# Nanobody substitutions against a Succinivibrio type III secretion system chaperone

Target chaperone: MNAQELIKELGSNLGLELEFSEEHTCALKFGEVTVFFEEYEDKLYLICELGSSVGKEDLFPHLLSENYLGRATANAVLSHDEIKSEFMLHLILQQNITYQQFERILDNFVYTAKKYKNKLTSENMTEIEHEDNLLQVAVLKA

Starting nanobody binder, numbered sequentially along its chain: QVQLQESGGGLVQPGGSLRLSCAASGTINSLKSAGWYRQAPGKERELVASILSSGLKNYAESVEGRFTISRDNVKNTLYLQMNSLKPEDTAMYYCRDRRTGSWGQGTQVTVSS

Predicted structure:
Amino acid sequence: MNAQELIKELGSNLGLELEFSEEHTCALKFGEVTVFFEEYEDKLYLICELGSSVGKEDLFPHLLSENYLGRATANAVLSHDEIKSEFMLHLILQQNITYQQFERILDNFVYTAKKYKNKLTSENMTEIEHEDNLLQVAVLKA
Amino acid sequence: QVQLQESGGGLVQPGGSLRLSCAASGTINSLKSAGWYRQAPGKERELVASILSSGLKNYAESVEGRFTISRDNVKNTLYLQMNSLKPEDTAMYYCRDRRTGSWGQGTQVTVSS
């Protein structure tokens, strides 16, 4: 299914009429998490603002570590919007996925976004760290 | 065909709580994608809350933070927990199974002002 078809099916399953705006975007709220959907060059982007980065530049190395191999982020990408001073999460979806695959990916994205919103608003840096990736690298080399 | 039966409506004071239930009989996958709707006298039926097969939930802005949709897959039952009720919540409440398009007969909620 293409991005327009996926968004229409999501709306149908929610009992909403969803469609992209003239700017090729729409948004839905799932609890505390707002997911922005953007259609660009035949791809569907899932985008979420995770919170203010003001005074939190010391977290940037940890965010880079969280992105390593995509396992901690369920293949989503942590980033920084310098203009807005916001921590961001996004995921780029390829075309030709089923609605069931899309809904599963969306559920994982919302869960990941909630996890990072909580961790980035707390001052407990150890909760952002993940299991040692060296074990996974060692398995690949063996 | 799925058959839906709502219950748990009633008369309640402002600030009170009610829990609505919607029992489904019929197919195994009933209420996987489902929602609660309401209709006040002289108004159109409006969506209140939705739940997806994954468990993702979406709420109308007017009930966000006060109402909670949930599902018990073993009992094949959809719930709506309604807290901090206001007179404007007075309506007939319906559940819907979106896969089949089936509606229940409704349960009345009245919040006295």

All structures and binding outcomes here are computed predictions, and none comes from an assay.

## Round 1: S33T and N58Y

Q: Predict the consequence of S33T with N58Y for target engagement.

A: Probably stronger engagement, so this variant replaces the starting design as the reference. In CDR1, Thr33 packs against target Asn13, whose backbone Ser33 hydrogen-bonded. In CDR2, Tyr58 trades a hydrogen bond to target Lys29's backbone for packing on Leu14, Leu16 and Phe30. An aromatic ring plausibly suits this hydrophobic patch, though neither substitution is tested alone.

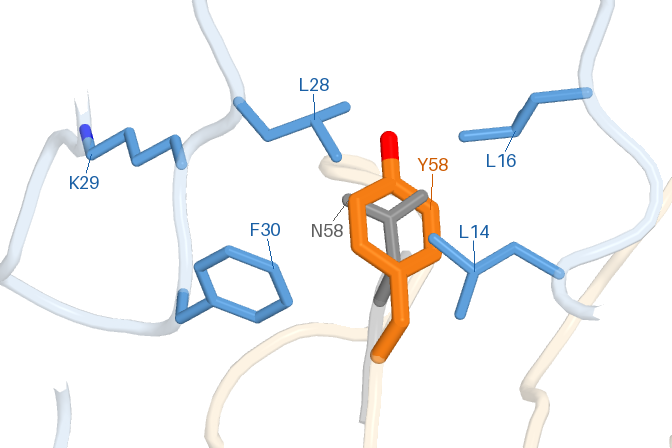
N58Y beside target Leu14, Leu16, Lys29 and Phe30, with the old side chain gray, the new one orange and target residues blue. Dashes in these pictures mark polar contacts in a single prediction; some don't hold up in repeat predictions, and the text doesn't count them.

## Round 2: L52I and S53A

Q: Are L52I and S53A likely to make the binder stickier toward the target?

A: No, likely much less sticky. In CDR2, Ile52 still touches target Asn13, Leu14 and Glu103, and Ala53 keeps the backbone hydrogen bond to Glu103. Binder Tyr58 loses target Leu14, but such small shifts hardly explain the drop.

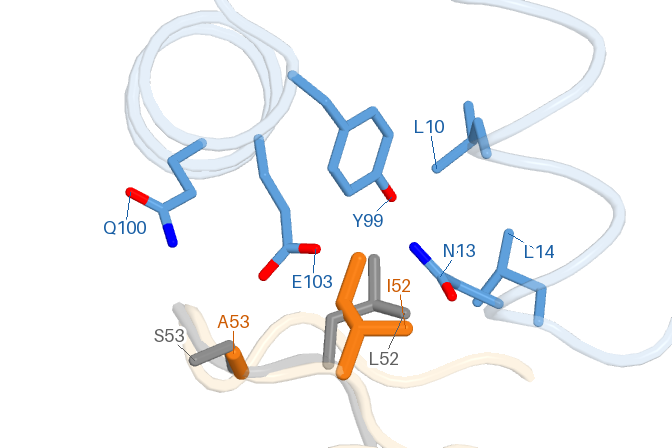
L52I and S53A near target Asn13, Leu14 and Glu103.

## Round 3: S53R and G55K

Q: Do S53R and G55K reduce the binder's affinity for the target?

A: Yes, predicted affinity decreases. Arg53 retains the backbone bond to target Glu103 without forming a salt bridge. Gly55 only grazes target Asp107, and Lys55 finds no lasting partner. The added positive charges apparently gain nothing from the nearby acids.

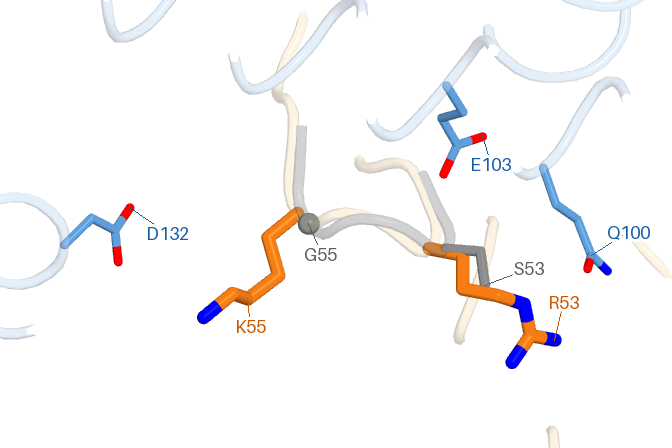
S53R and G55K with target Gln100, Glu103 and Asp132.

## Round 4: S53I and L56I

Q: Is binding to the target enhanced by the S53I/L56I variant?

A: No, modelled binding is diminished. Ile53 keeps the backbone bond to target Glu103. In CDR2, Leu56 packs on target Phe30, Leu106, Asp107 and Val110, whereas Ile56 misses Phe30 and Val110, and the binder shifts. Branching nearer the backbone may shorten its reach.

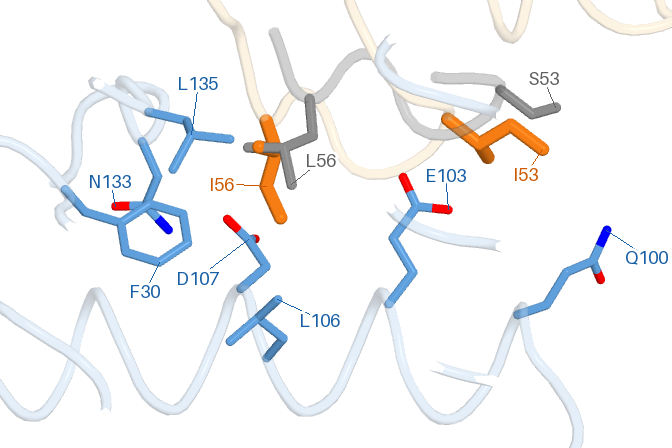
L56I and S53I with target Phe30, Glu103, Leu106 and Asp107.

## Round 5: L52F and R98Q

Q: Would the L52F/R98Q variant hurt the binder's grip on the target?

A: Yes, it is expected to weaken binding sharply. In the reference, Leu52 rests on target Asn13, Leu14 and Glu103, while Arg98 in CDR3 hydrogen-bonds to target Ser12's backbone. The variant cannot be placed reliably, so contacts cannot show which substitution is responsible.

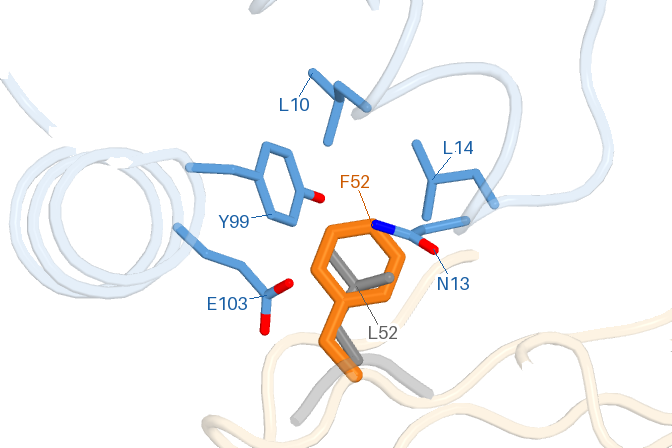
L52F, laid onto the earlier design's pose, near target Leu10, Leu14 and Glu103.

## Round 6: S50N

Q: Does the S50N variant lose affinity for the target?

A: Yes, much predicted affinity is lost. Like Ser50 in CDR2, Asn50 packs on target Leu14 and hydrogen-bonds to its backbone. The contacts leave the loss unexplained, although the larger amide may be cramped.

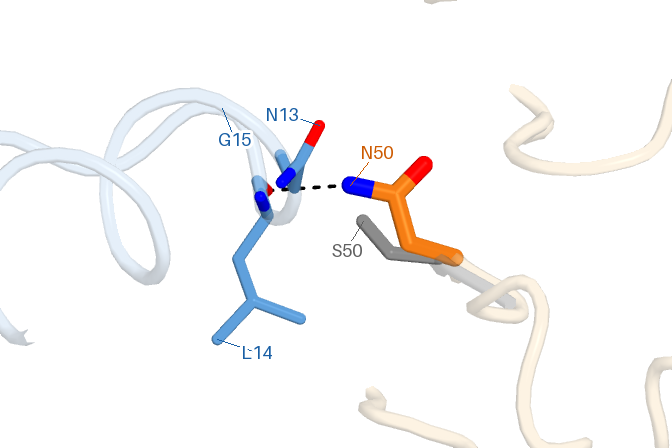
S50N beside target Asn13, Leu14 and Gly15.

## Round 7: S53K and L56W

Q: Predict the consequence of S53K with L56W for target engagement.

A: Probably far weaker engagement. Lys53 preserves the backbone bond to target Glu103. Trp56 keeps target Phe30 and Val110, reaches Leu135 and Val137 and hydrogen-bonds to Asp107, but leaves Leu106. The binder moves and its Tyr58 loses target Leu14, suggesting that the bulky ring disturbs the fit.

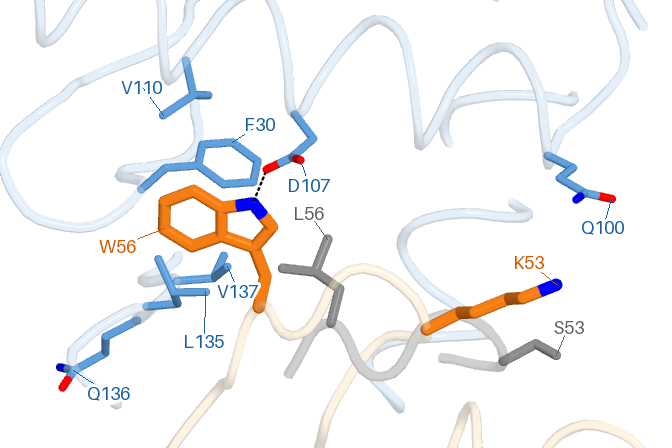
L56W and S53K with target Phe30, Asp107, Val110 and Leu135.

## Round 8: S53N and S54I

Q: Are S53N and S54I likely to make the binder stickier toward the target?

A: No, likely about unchanged, and the reference stays. Both CDR2 positions keep their backbone bonds to target Glu103. Ile54 lacks serine's hydroxyl bond to Glu103 but still packs there and on Asp107, so that bond may be dispensable.

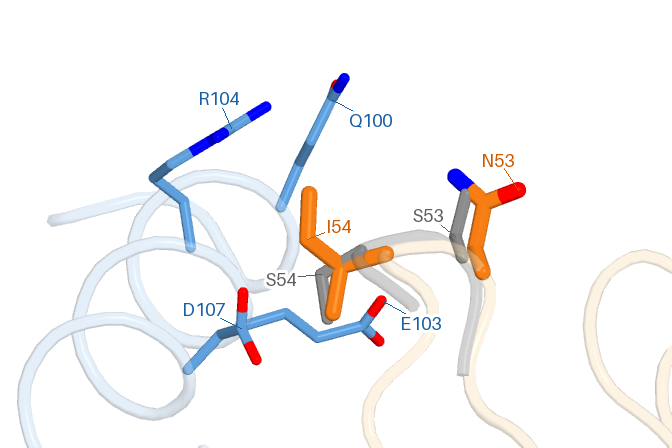
S54I and S53N near target Glu103, Arg104 and Asp107.

## Round 9: S54T and R98K

Q: Do S54T and R98K reduce the binder's affinity for the target?

A: No, predicted affinity increases, and both carry forward in the new reference. Thr54 keeps its backbone bond to target Glu103 and extends its packing to Arg104, while binder Ser53 takes over the side-chain bond to Glu103. Lys98 keeps arginine's bond to target Ser12's backbone, adds one to its side chain, and packs on Ser12 and Asn13. Either substitution could be responsible.

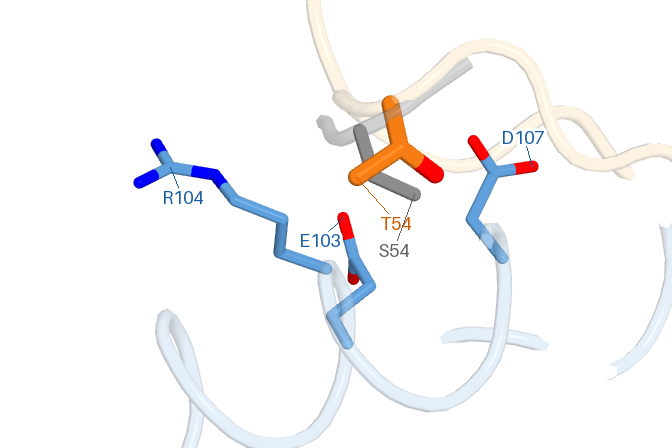
S54T beside target Glu103, Arg104 and Asp107.

## Round 10: K98Q

Q: Is binding to the target enhanced by the K98Q variant?

A: Yes, modelled binding is enhanced, making this the reference. Gln98 gives up lysine's contacts with target Ser12 and simply packs on Asn13. The contacts do not explain the gain, but a neutral amide may cost less to shield from water than an unpaired charge.

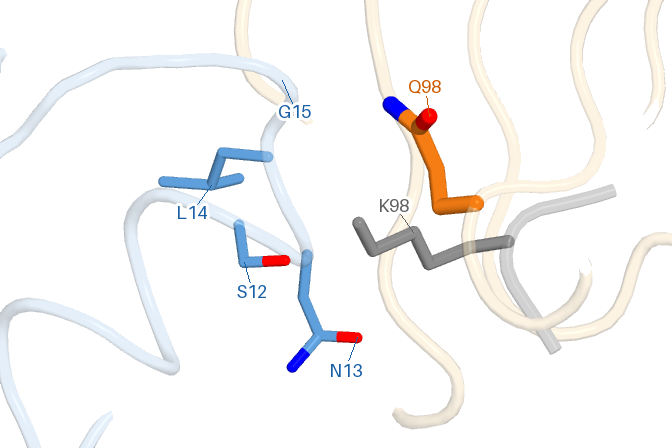
K98Q beside target Ser12 and Asn13.

## Round 11: L52V and L56P

Q: Would the L52V/L56P variant hurt the binder's grip on the target?

A: Yes, it is expected to weaken binding greatly, and no dependable pose emerges. The binder leucines that cover target Leu14, Phe30, Leu106 and Val110 both shrink, and proline may also distort CDR2.

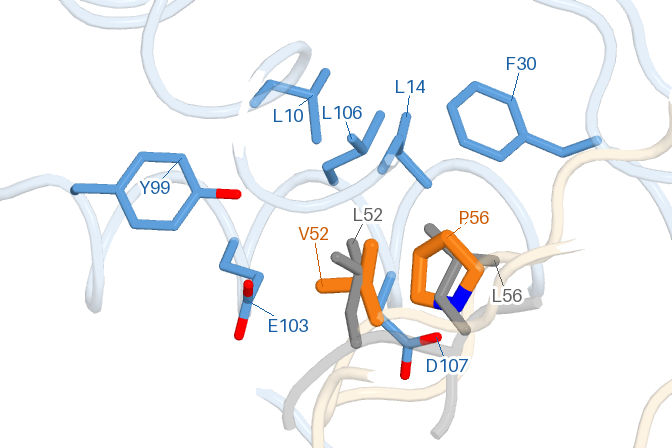
L52V and L56P with target Leu14, Phe30 and Leu106.

## Round 12: L52M and T54Y

Q: Does the L52M/T54Y variant lose affinity for the target?

A: Yes, predicted affinity falls steeply. Met52 reaches target Leu10 but leaves Asn13. Tyr54 packs on target Glu103, Arg104 and Asp107, yet lacks threonine's backbone bond to Glu103. Either change could unsettle the loop.

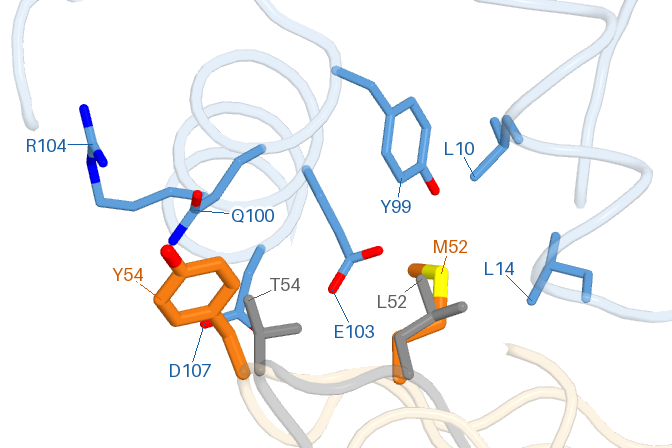
L52M and T54Y with target Leu10, Leu14, Glu103 and Arg104.

## Round 13: L52M

Q: Predict the consequence of L52M alone for target engagement.

A: Probably far weaker engagement. Met52 again exchanges target Asn13 for Leu10, and binder Gln98 loses Asn13 too. Methionine therefore suffices for a large loss without Tyr54, perhaps because its unbranched chain fits less snugly than leucine.

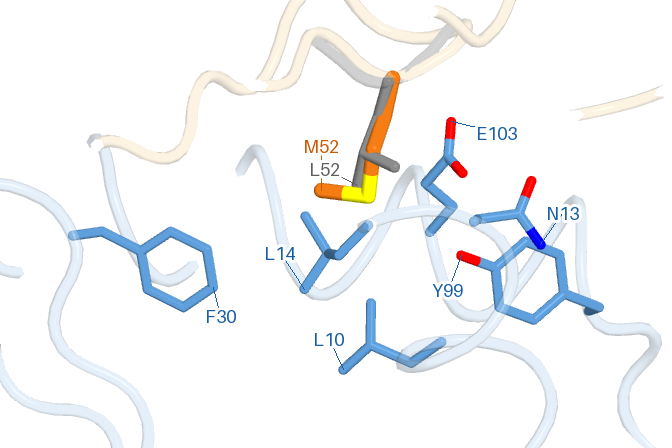
L52M near target Leu10, Asn13, Leu14 and Glu103.

## Round 14: L52E and T54R

Q: Are L52E and T54R likely to make the binder stickier toward the target?

A: No, likely much less sticky, with no trustworthy pose. In leucine's place, Glu52 would put a negative charge beside target Leu14 and Glu103, plausibly a poor match for both. Arg54 might disturb threonine's fit against target Glu103 and Asp107, but the effects cannot be separated.

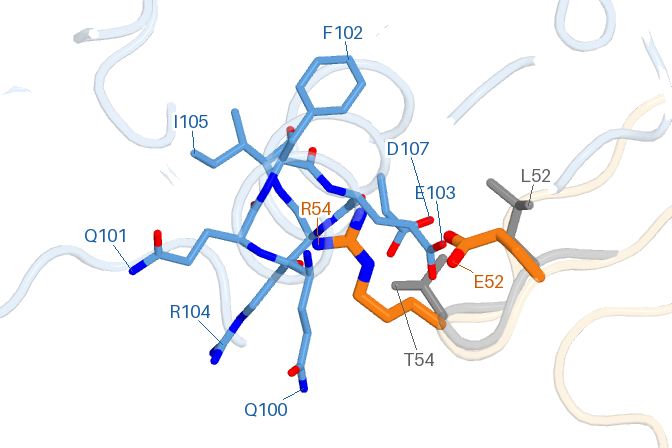
L52E and T54R, laid onto the earlier design's pose, near target Glu103, Arg104 and Asp107.

## Round 15: L52F

Q: Does L52F alone reduce the binder's affinity for the target?

A: Yes, predicted affinity drops sharply. Phe52 keeps leucine's partners and adds target Leu10, while the binder's framework Leu47 loses target Gly15. Shape seems to matter more than extra contact here, which could also account for round 5.

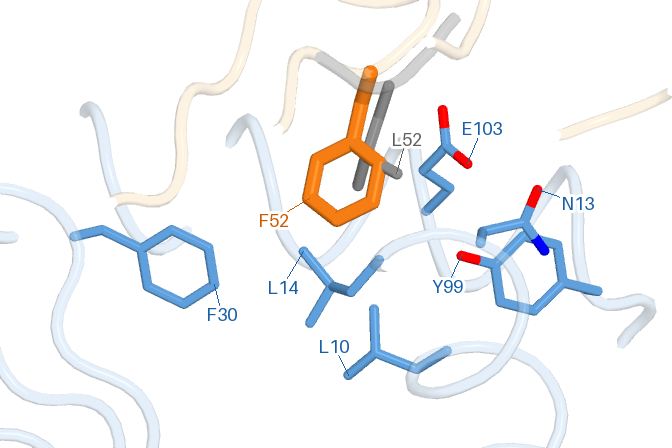
L52F near target Leu10, Asn13, Leu14 and Glu103.

## Round 16: Q98R

Q: Is binding to the target enhanced by the Q98R variant?

A: No, modelled binding is diminished. Restoring Arg98 replaces packing on target Asn13 with a hydrogen bond to Ser12's backbone. Glutamine now outperforms both arginine and lysine, suggesting that this spot prefers a neutral side chain.

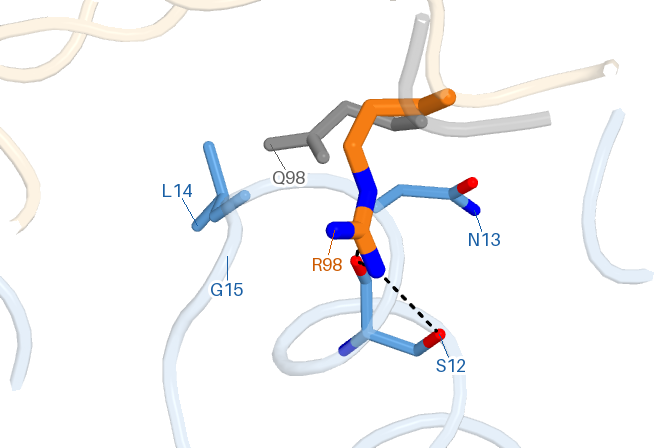
Q98R beside target Ser12 and Asn13.

## Round 17: T33V and S50V

Q: Would the T33V/S50V variant hurt the binder's grip on the target?

A: Yes, it is expected to weaken binding. Both substitutions remove a hydroxyl. Val33 still packs on target Asn13, but Val50 touches target Leu14 without bonding to its backbone. That lost bond may contribute, despite new hydrogen bonds from binder Thr54 and Gln98.

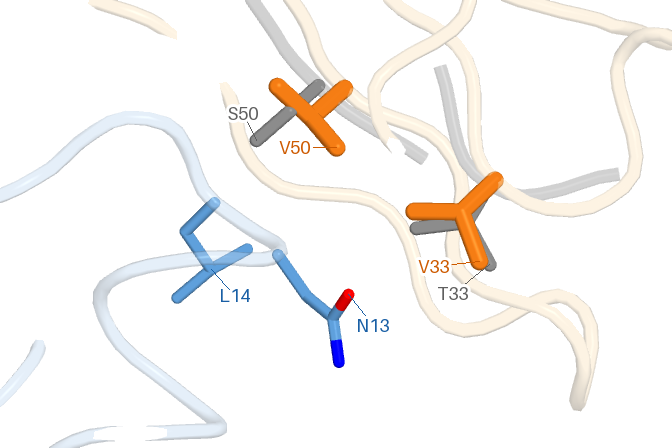
S50V and T33V beside target Asn13 and Leu14.

## Round 18: L56K and Y58W

Q: Does the L56K/Y58W variant lose affinity for the target?

A: Yes, predicted affinity falls greatly, and the pose is uncertain. Lys56 would bring charge to target Phe30, Leu106 and Val110, where leucine packs. Trp58 may be too large for tyrosine's place on target Leu14, Leu16, Leu28 and Phe30.

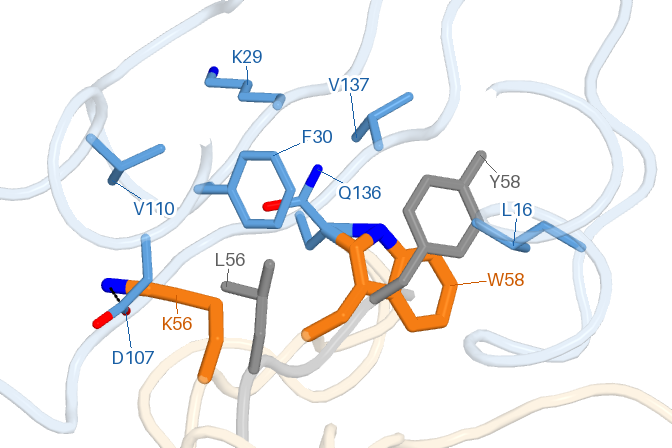
L56K and Y58W with target Leu16, Phe30 and Val110.

## The final design

The best design is the round 10 reference, carrying S33T, S54T, N58Y and R98Q. It is predicted to bind far better than the start, with a confidently modelled interface.

Final sequence: QVQLQESGGGLVQPGGSLRLSCAASGTINSLKTAGWYRQAPGKERELVASILSTGLKYYAESVEGRFTISRDNVKNTLYLQMNSLKPEDTAMYYCRDQRTGSWGQGTQVTVSS

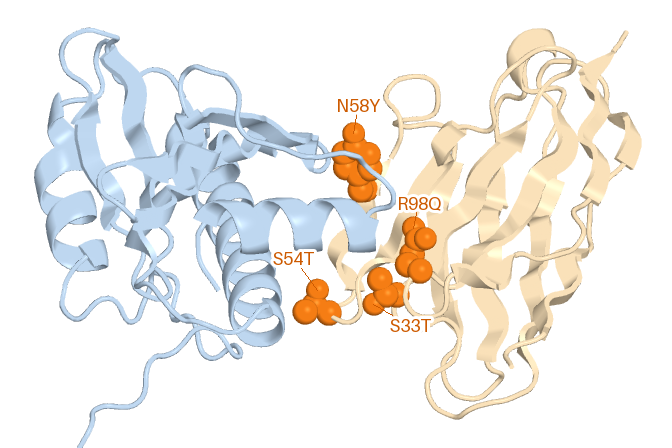
The final complex, with the target pale blue, the binder pale orange and side chains that differ from the start as orange spheres.

## What this target wants from a binder

The predictions favor a closely fitted CDR2. Binder Leu52 lies against target Asn13, Leu14 and Glu103, and every variant replacing it fares far worse. Leu56 and Tyr58 cover the hydrophobic surface around target Phe30, although their roles are inferred only from paired substitutions. Framework Leu47 adds packing on target Gly15 and Leu16.

Around this core, the models favor small hydroxyl-bearing residues: binder Ser50 bonding to target Leu14's backbone, and Ser53 and Thr54 holding Glu103 through their backbones, with some latitude in side chain. Binder Thr33 and a neutral Gln98 rest on target Asn13.

The predictions argue against reshaping binder positions 52 and 56, enlarging Ser50, adding charges to CDR2 or keeping a positive charge at 98. On this surface, extra contacts alone do not reliably improve predicted binding.